The target is a DUF6916 domain-containing protein from Pseudomonadota.

Target sequence: MELLTLEHFAAHVNETYSAQLNDNEVPFVLVEARALSTRPQQGERAAFSLLFRNGSSFLFPQQIYMMRHDSIGEVGIFLVPVAREREGFLYQAIFN

Starting nanobody, numbered sequentially along the chain: EVQLVESGGGLVQAGGSLRLSCVASGITISGKVMAWYRQPPGNERDWVATIVLGLTYYADSVKGRFTVSRDNAKNTLYLQMNSLEPEDTATYYCWDFGGDIWGQGTLVTVSS

The two are predicted to dock like this:
């Protein structure tokens, strides 16, 4: 059983994850990995969030993306757009 | 008809504070990705802050000074601005990311 934790991602901030989209690969750069506060609604596992950046003017929709990175393999990540920057967009992922 | 109406802007001295409000009508902001942007005079709109499901994100230029929040019962988005600097002078807009809906803006002027 492969267990994904904050540590799997925290060591790879500023690295590129490749999303598979039909016949294309789309780069998402991991720019932040943060532990989440669990004060009022504490679960058994530590939750964490990831923030990805893609520089395209195209807004990638909210959905699961099959993301590939050499050190963690292939993982489905649910991305939610949260900001439009001057070049591209920021996307949030939450792991519970 | 969907509307976002910003208020709370004005003239303030550097180091001061202001609280902006954005009242939404025609949509419910609970659960939406809501954001603040600002447009300095003669410049493009820049992202300031986002709130989604209680999580917040900030542009580096405002981290530690600005706080975004919302009151779902009042259908209102807030931006608390502390330690204001002259470079914070701008028209501030709230934005419903998913609906691509902007308010008309509220002007904040920070004097030195």
């Amino acid at each position: 059983m492969e267990l994904l934790t904050l540590e799997h991602f925290a060591a790879h901030v500023n690295e590129t994850y490749s999303a598979q989209l039909n016949d294309n690969e789309v780069p998402f750069v991991l720019v932040e990995a943060r532990a989440l506060s669990t004060r009022p609604q504490q679960g058994e596992r530590a939750a964490f969030s990831l923030l990805f950046r893609n520089g395209s003017s195209f807004l990638f929709p909210q959905q699961i993306y099959m993301m590939r990175h050499d050190s963690i393999g292939e993982v489905g990540i649910f991305l939610v757009p949260v900001a439009r920057e001057r070049e591209g967009f920021l996307y949030q992922a939450i792991f519970n | 008809e969907v509307q976002l109406v910003e208020s709370g802007g004005g003239l303030v001295q550097a180091g001061g504070s202001l609280r902006l409000s954005c009242v939404a009508s025609g949509i419910t902001i609970s659960g939406k990705v809501m954001a603040w942007y600002r447009q300095p005079p003669g410049n493009e709109r820049d992202w300031v802050a986002t709130i989604v499901l209680g999580l917040t994100y900030y542009a580096d230029s405002v981290k530690g000074r600005f706080t975004v929040s919302r009151d779902n019962a009042k259908n209102t988005l807030y931006l608390q601005m502390n330690s204001l600097e002259p470079e914070d002078t701008a028209t501030y807009y709230c934005w419903d990311f998913g609906g691509d809906i902007w308010g008309q803006g509220t002007l904040v002027t920070v004097s030195s």

All structures were predicted, and every effect on binding was judged from those models rather than measured.

The first trial, V52I+Y57T, was predicted to impair binding severely relative to the starting nanobody, which remained the template, the best design so far. In CDR2, Val52 had only grazed target Val82 and Gln92, whereas Tyr57 had packed against target Leu51 and Gln92 and hydrogen-bonded to the latter. The variant had no reliable pose. Losing the large ring was a plausible cause, though the two changes could not be separated.

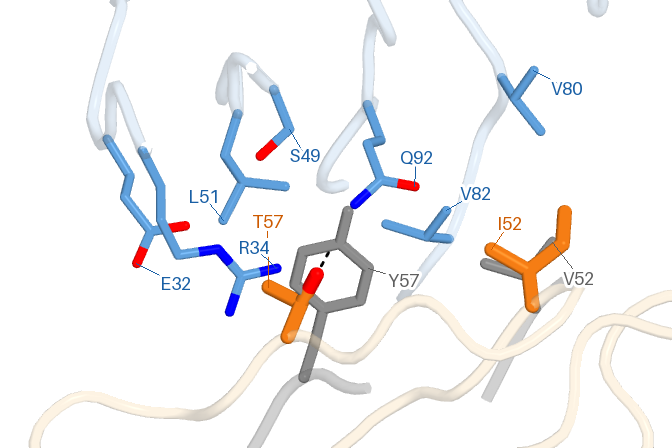
V52I+Y57T near target Leu51, Val82 and Gln92, with old side chains in gray, new ones in orange and target residues in blue. Only one of the repeated predictions is pictured each time, with dashes for its possible hydrogen bonds; the text follows the consensus of the predictions, so the two can differ.

With V52K+L55I, predicted affinity increased, and the variant became the template. Lys52 lay against target Val80, presumably using the hydrocarbon part of its long side chain. Nearby in CDR2, Leu55 had rested on target Leu36, and Ile55 kept that contact while also reaching target Ile94. Both changes appeared to extend the nonpolar packing, so neither could take sole credit.

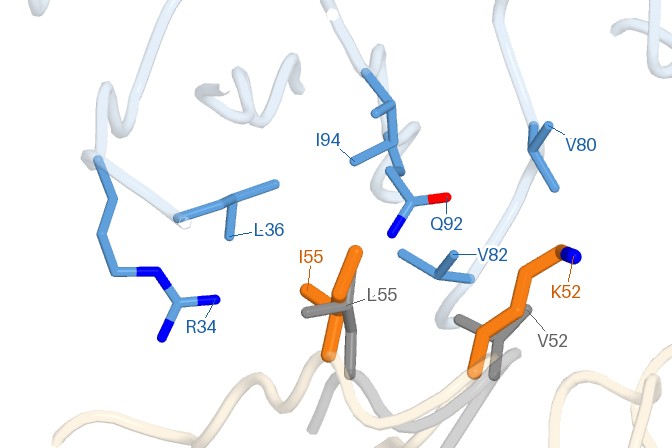
V52K+L55I beside target Leu36, Val80 and Ile94.

T50V+F97W was computed to be strongly unfavorable, with no dependable pose. Thr50 in CDR2 had packed on target Val82 and hydrogen-bonded to its backbone; valine has a similar shape but no hydroxyl. Phe97 in CDR3 had sat against target Leu59, Pro81, Val82, Ala83 and Phe89, a nonpolar patch where tryptophan may have been too bulky. Either change could have been responsible.

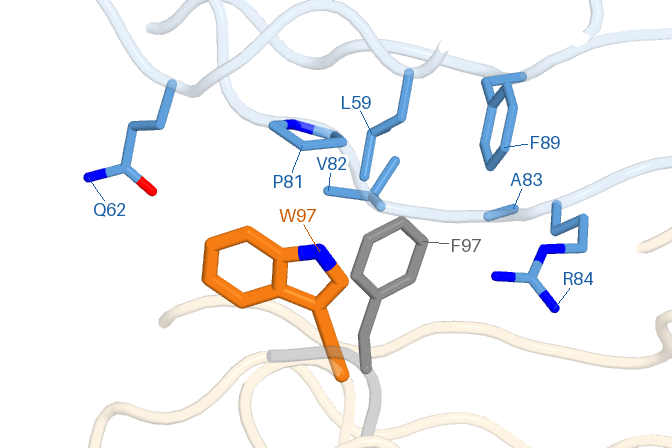
F97W, overlaid on the template's pose, near target Leu59, Pro81, Val82, Ala83 and Phe89.

For F97H, predicted affinity fell sharply, and again the nanobody could not be placed with confidence. Histidine kept a flat ring, but a smaller and more polar one. The result suggested that the patch around target Pro81 and Phe89 needed the hydrophobic surface of phenylalanine as well as its flatness.

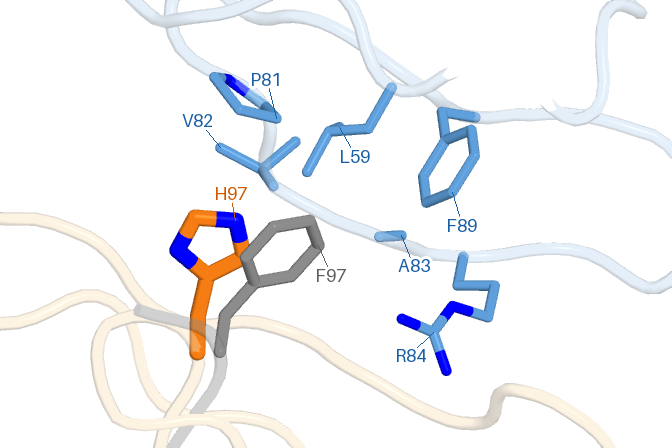
F97H, overlaid on the template's pose, facing target Pro81, Ala83 and Phe89.

W95L was predicted to stabilize the complex and was carried into the template. Trp95 in CDR3 had packed against target Arg84, while Leu95 made no persistent contact with the target. Instead, the nanobody's Phe97 now packed on that arginine, and a salt bridge between framework Glu44 and target Arg86 disappeared. Removing the bulky indole may have let Phe97 settle more closely, although the contacts alone did not fully explain the gain.

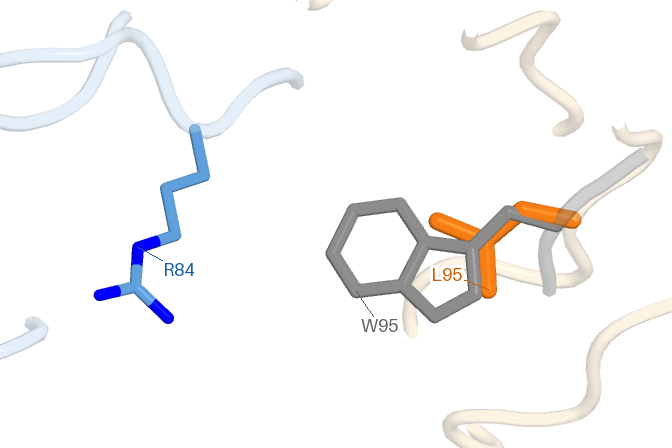
W95L next to target Arg84.

The next trial, T50M+I55F, was predicted to destabilize the complex greatly, and it yielded no trustworthy pose. Methionine removed the hydroxyl with which Thr50 could bond to the backbone of target Val82, and phenylalanine put a broad ring where Ile55 had fitted against target Leu36 and Ile94. Both residues were larger than those they replaced, so crowding at either site was possible.

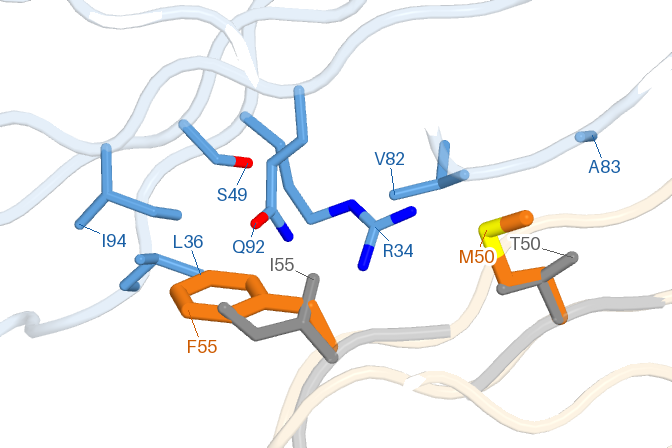
T50M+I55F, overlaid on the template's pose, near target Leu36, Val82 and Ile94.

Predicted affinity was also far lower for T50I+Y57V. Thr50 had bonded to the target backbone, and Tyr57, in this template, had packed on target Leu51, Val82 and Gln92 while hydrogen-bonding to Gln92. Neither aliphatic replacement could form a side-chain hydrogen bond, and valine offered much less surface than tyrosine. No convincing pose emerged to show which loss mattered more.

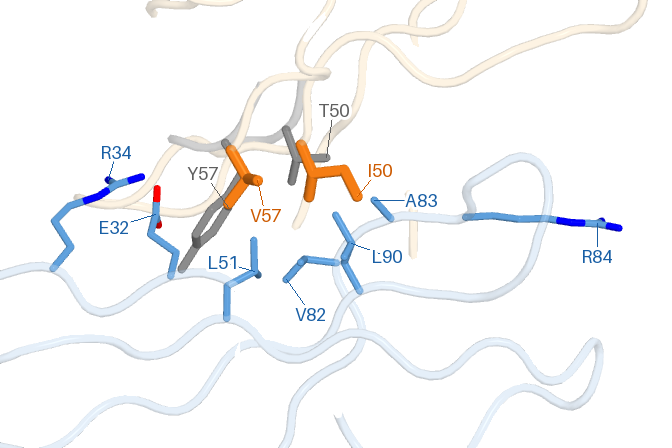
T50I+Y57V, overlaid on the template's pose, near target Leu51, Val82 and Ala83.

T56L+F97E was predicted to impair binding badly and left the pose uncertain. Thr56 in CDR2 had hydrogen-bonded to target Arg34 through its own backbone, which leucine could in principle also do. Glutamate at position 97, however, replaced a ring packed against target Pro81, Val82, Ala83, Arg84 and Phe89. Even with an arginine nearby, a charge on that largely nonpolar surface seemed the likelier culprit, though it was not tested alone.

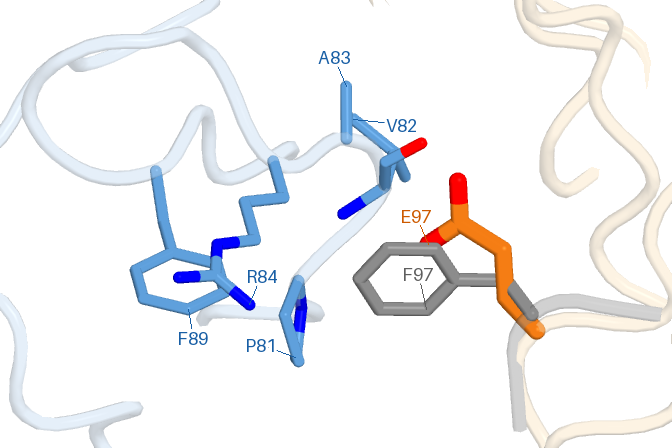
F97E, overlaid on the template's pose, beside target Pro81, Arg84 and Phe89.

The CDR1 change V33W was computed to be highly unfavorable. Val33 had made a compact contact with target Val82, which the nanobody's Thr50, Tyr57 and Phe97 also touched. The variant had no well-defined pose, probably because so crowded a spot left no room for an indole.

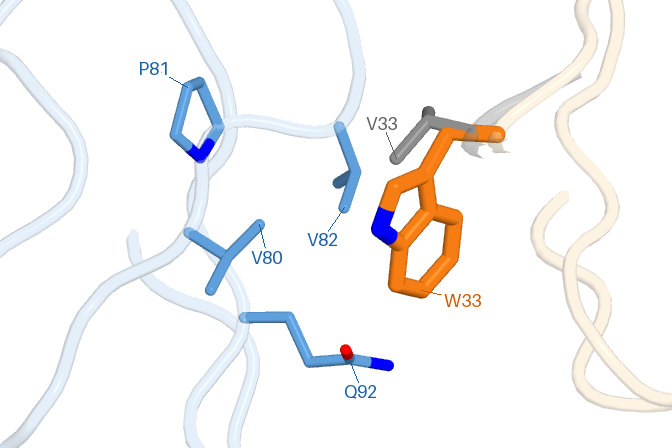
V33W near target Val80, Pro81, Val82 and Gln92.

With Y57I, predicted affinity decreased. Ile57 still packed on target Leu51 and Val82, but both the packing and the hydrogen bond to target Gln92 were gone. A new salt bridge between framework Lys63 and target Glu32 did not make up the difference. An aliphatic side chain apparently did only the nonpolar part of tyrosine's job.

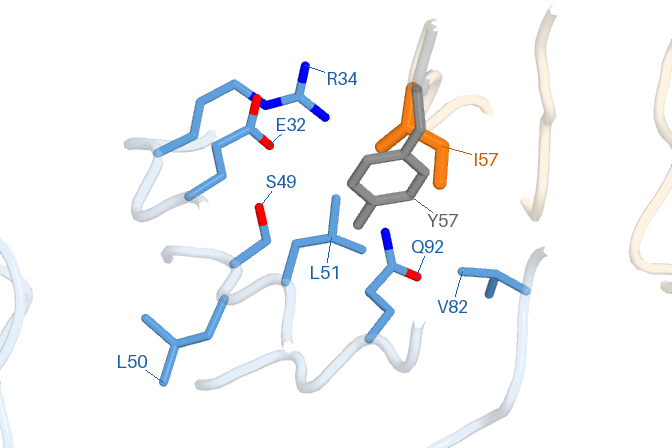
Y57I with target Glu32, Leu51, Val82 and Gln92.

I55R+Y57F was predicted to destabilize the complex markedly, and no reliable pose was found. Arginine brought a positive charge to the site where Ile55 had touched target Leu36 and Ile94, close to target Arg34, which could have repelled it. Phenylalanine preserved the ring of Tyr57 but lacked the hydroxyl for bonding to target Gln92. Because the changes came together, the value of that hydroxyl alone stayed unresolved.

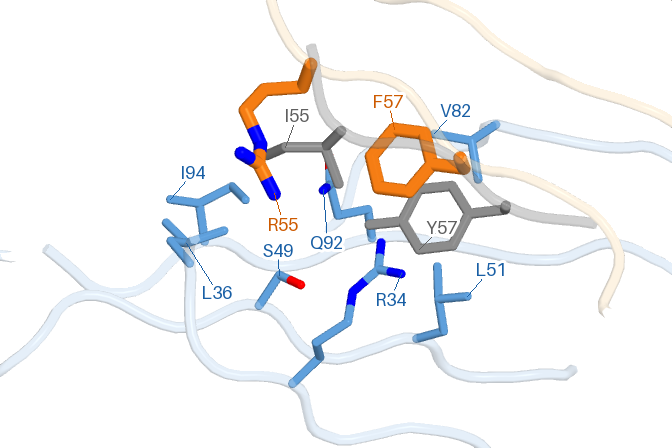
I55R+Y57F among target Arg34, Leu36, Leu51, Gln92 and Ile94.

Predicted affinity was lower with I55E. Glu55 formed a salt bridge with target Arg34 and still touched target Leu36, but it gave up isoleucine's contact with target Ile94. Elsewhere on the nanobody, Lys52 gained a hydrogen bond to target Gln92, and Tyr57 came off target Val82. The new polar interactions, which carry a cost in displaced water, seemed worth less than the lost packing.

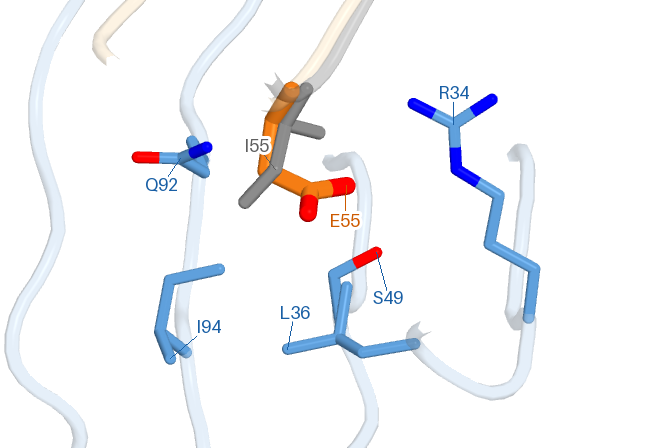
I55E beside target Arg34, Leu36 and Ile94.

T56D+F97Y was computed to be very unfavorable, although it kept a defined pose. Asp56 retained the backbone hydrogen bond to target Arg34 and added a salt bridge to it. Tyr97 still touched target Pro81 and Ala83, but lost the contacts phenylalanine had made with target Val82, Arg84 and Phe89. The added hydroxyl may have displaced the ring, though a cost from aspartate could not be excluded.

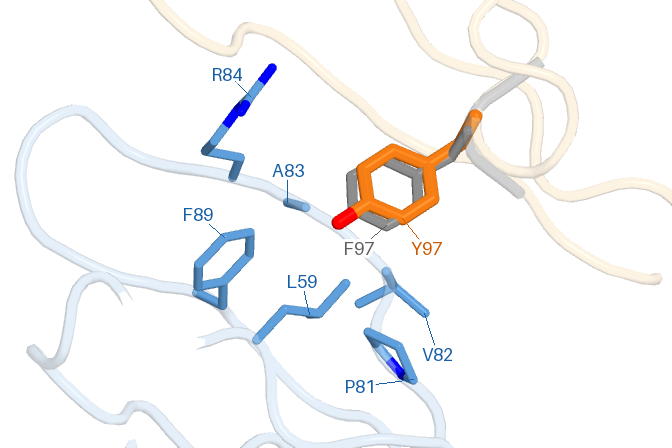
F97Y near target Pro81, Val82, Ala83, Arg84 and Phe89.

Y57L was predicted to impair binding. Like isoleucine before it, Leu57 held on to target Leu51 and Val82 but no longer engaged target Gln92. That two differently branched side chains lost the same contacts pointed to tyrosine's reach and hydrogen bonding as the missing features.

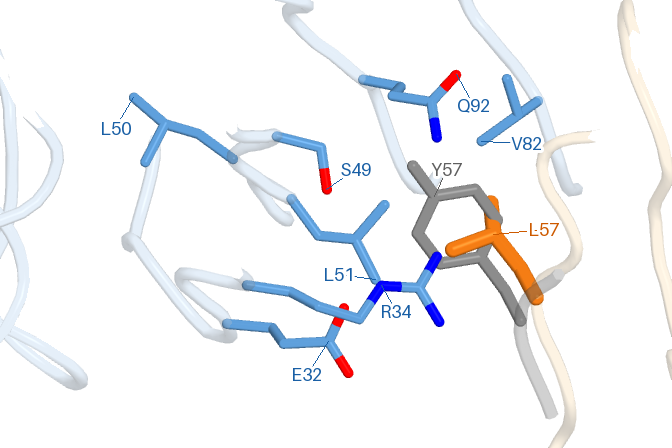
Y57L facing target Leu51, Val82 and Gln92.

For Y57P, predicted affinity dropped steeply, and the model gave no credible pose. Proline could neither span target Leu51, Val82 and Gln92 as tyrosine had nor supply its hydrogen bond. It may also have distorted the backbone beside the nanobody's Thr56, which bonded to target Arg34.

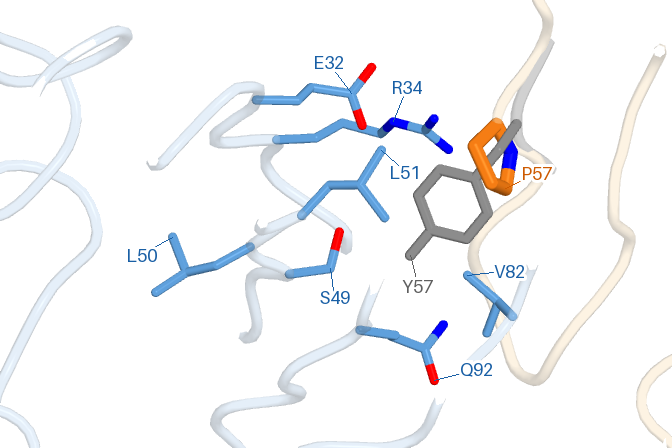
Y57P, overlaid on the template's pose, near target Arg34, Leu51, Val82 and Gln92.

V33P+I55L was computed to be unfavorable. Pro33 did not maintain valine's contact with target Val82, and the restored Leu55 touched target Leu36 without reaching target Ile94, as in the starting design. The nanobody's Tyr57 also lost its contact with target Val82. Packing thus thinned at both changed sites, and either could have contributed.

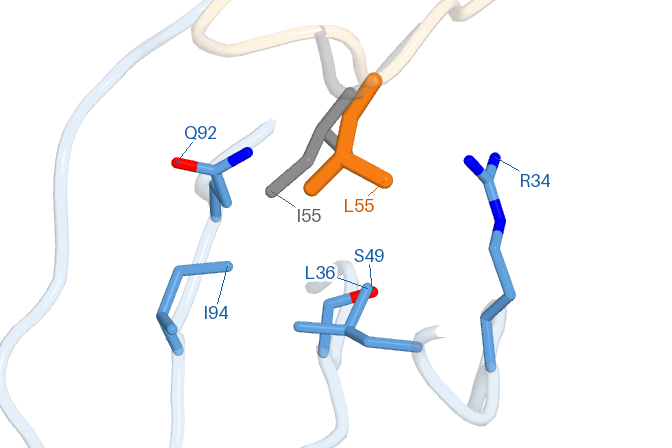
I55L beside target Leu36 and Ile94.

Y57T on its own was predicted to destabilize the complex severely and gave no dependable pose. Threonine had a hydroxyl, but was probably too short to reach target Gln92 or to cover target Leu51 and Val82. This change might therefore have been enough to explain the first trial, although the template had since changed.

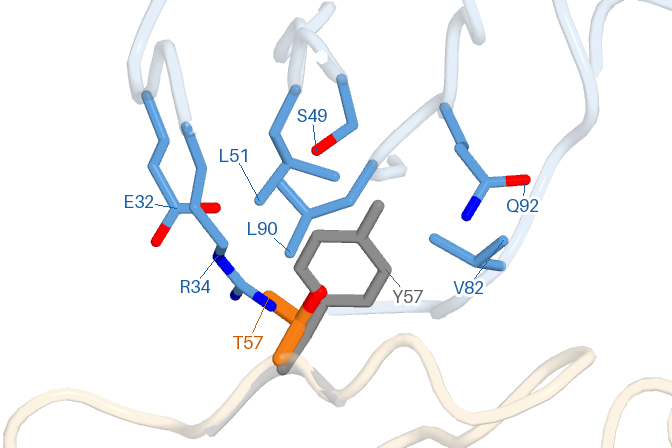
Y57T, overlaid on the template's pose, near target Leu51, Val82 and Gln92.

Predicted affinity was much lower for I55M+Y57E, whose pose was likewise unresolved. Methionine put a flexible chain where the branched Ile55 had packed on target Leu36 and Ile94. Glutamate replaced the Tyr57 ring with a charge next to the nonpolar target Leu51 and Val82. The other results at position 57 made glutamate the stronger suspect, without clearing methionine.

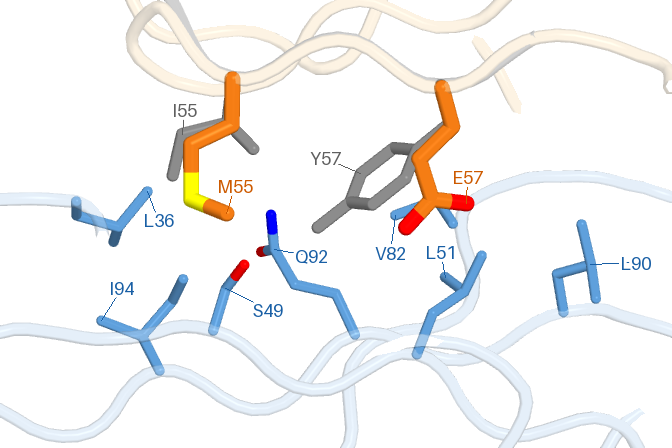
I55M+Y57E, overlaid on the template's pose, among target Leu36, Leu51, Gln92 and Ile94.

The best design overall carried V52K+L55I+W95L. Its predicted affinity was far higher than that of the starting nanobody, and its interface was modelled with moderate confidence.

Final nanobody: EVQLVESGGGLVQAGGSLRLSCVASGITISGKVMAWYRQPPGNERDWVATIKLGITYYADSVKGRFTVSRDNAKNTLYLQMNSLEPEDTATYYCLDFGGDIWGQGTLVTVSS

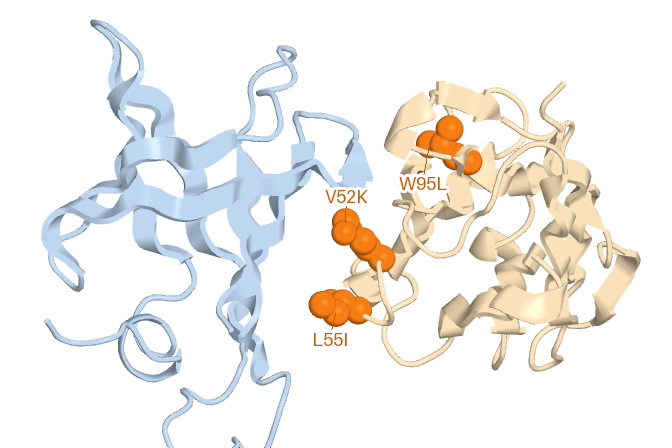
The whole final complex, with the target in pale blue, the nanobody in pale orange and the side chains changed by V52K+L55I+W95L as orange spheres.

Overall, the predictions favored close nonpolar packing around target Val82, supported by well-placed hydrogen bonds. On the nanobody, they favored phenylalanine at position 97, against target Pro81 through Arg84 and Phe89, and tyrosine at 57, covering target Leu51 and Val82 while bonding to Gln92. Position 33 suited a small valine, and 55 an isoleucine touching both target Leu36 and Ile94. Lysine at 52 came with the predicted gain but was never isolated, and leucine was preferred to tryptophan at 95.

Thr50, bonded to the backbone of target Val82, looked worth keeping, although it was only ever replaced alongside other changes. The backbone of the nanobody's Thr56 bonded to target Arg34. The framework contributed untested contacts: Tyr37 to the backbone of target Arg84, Asp46 to target Arg86, and Trp47 to target Ala83 and Leu90. The models argued against added bulk around target Val82, polar replacements for the nanobody's Phe97, smaller residues in place of its Tyr57, and salt bridges gained at the expense of nonpolar packing.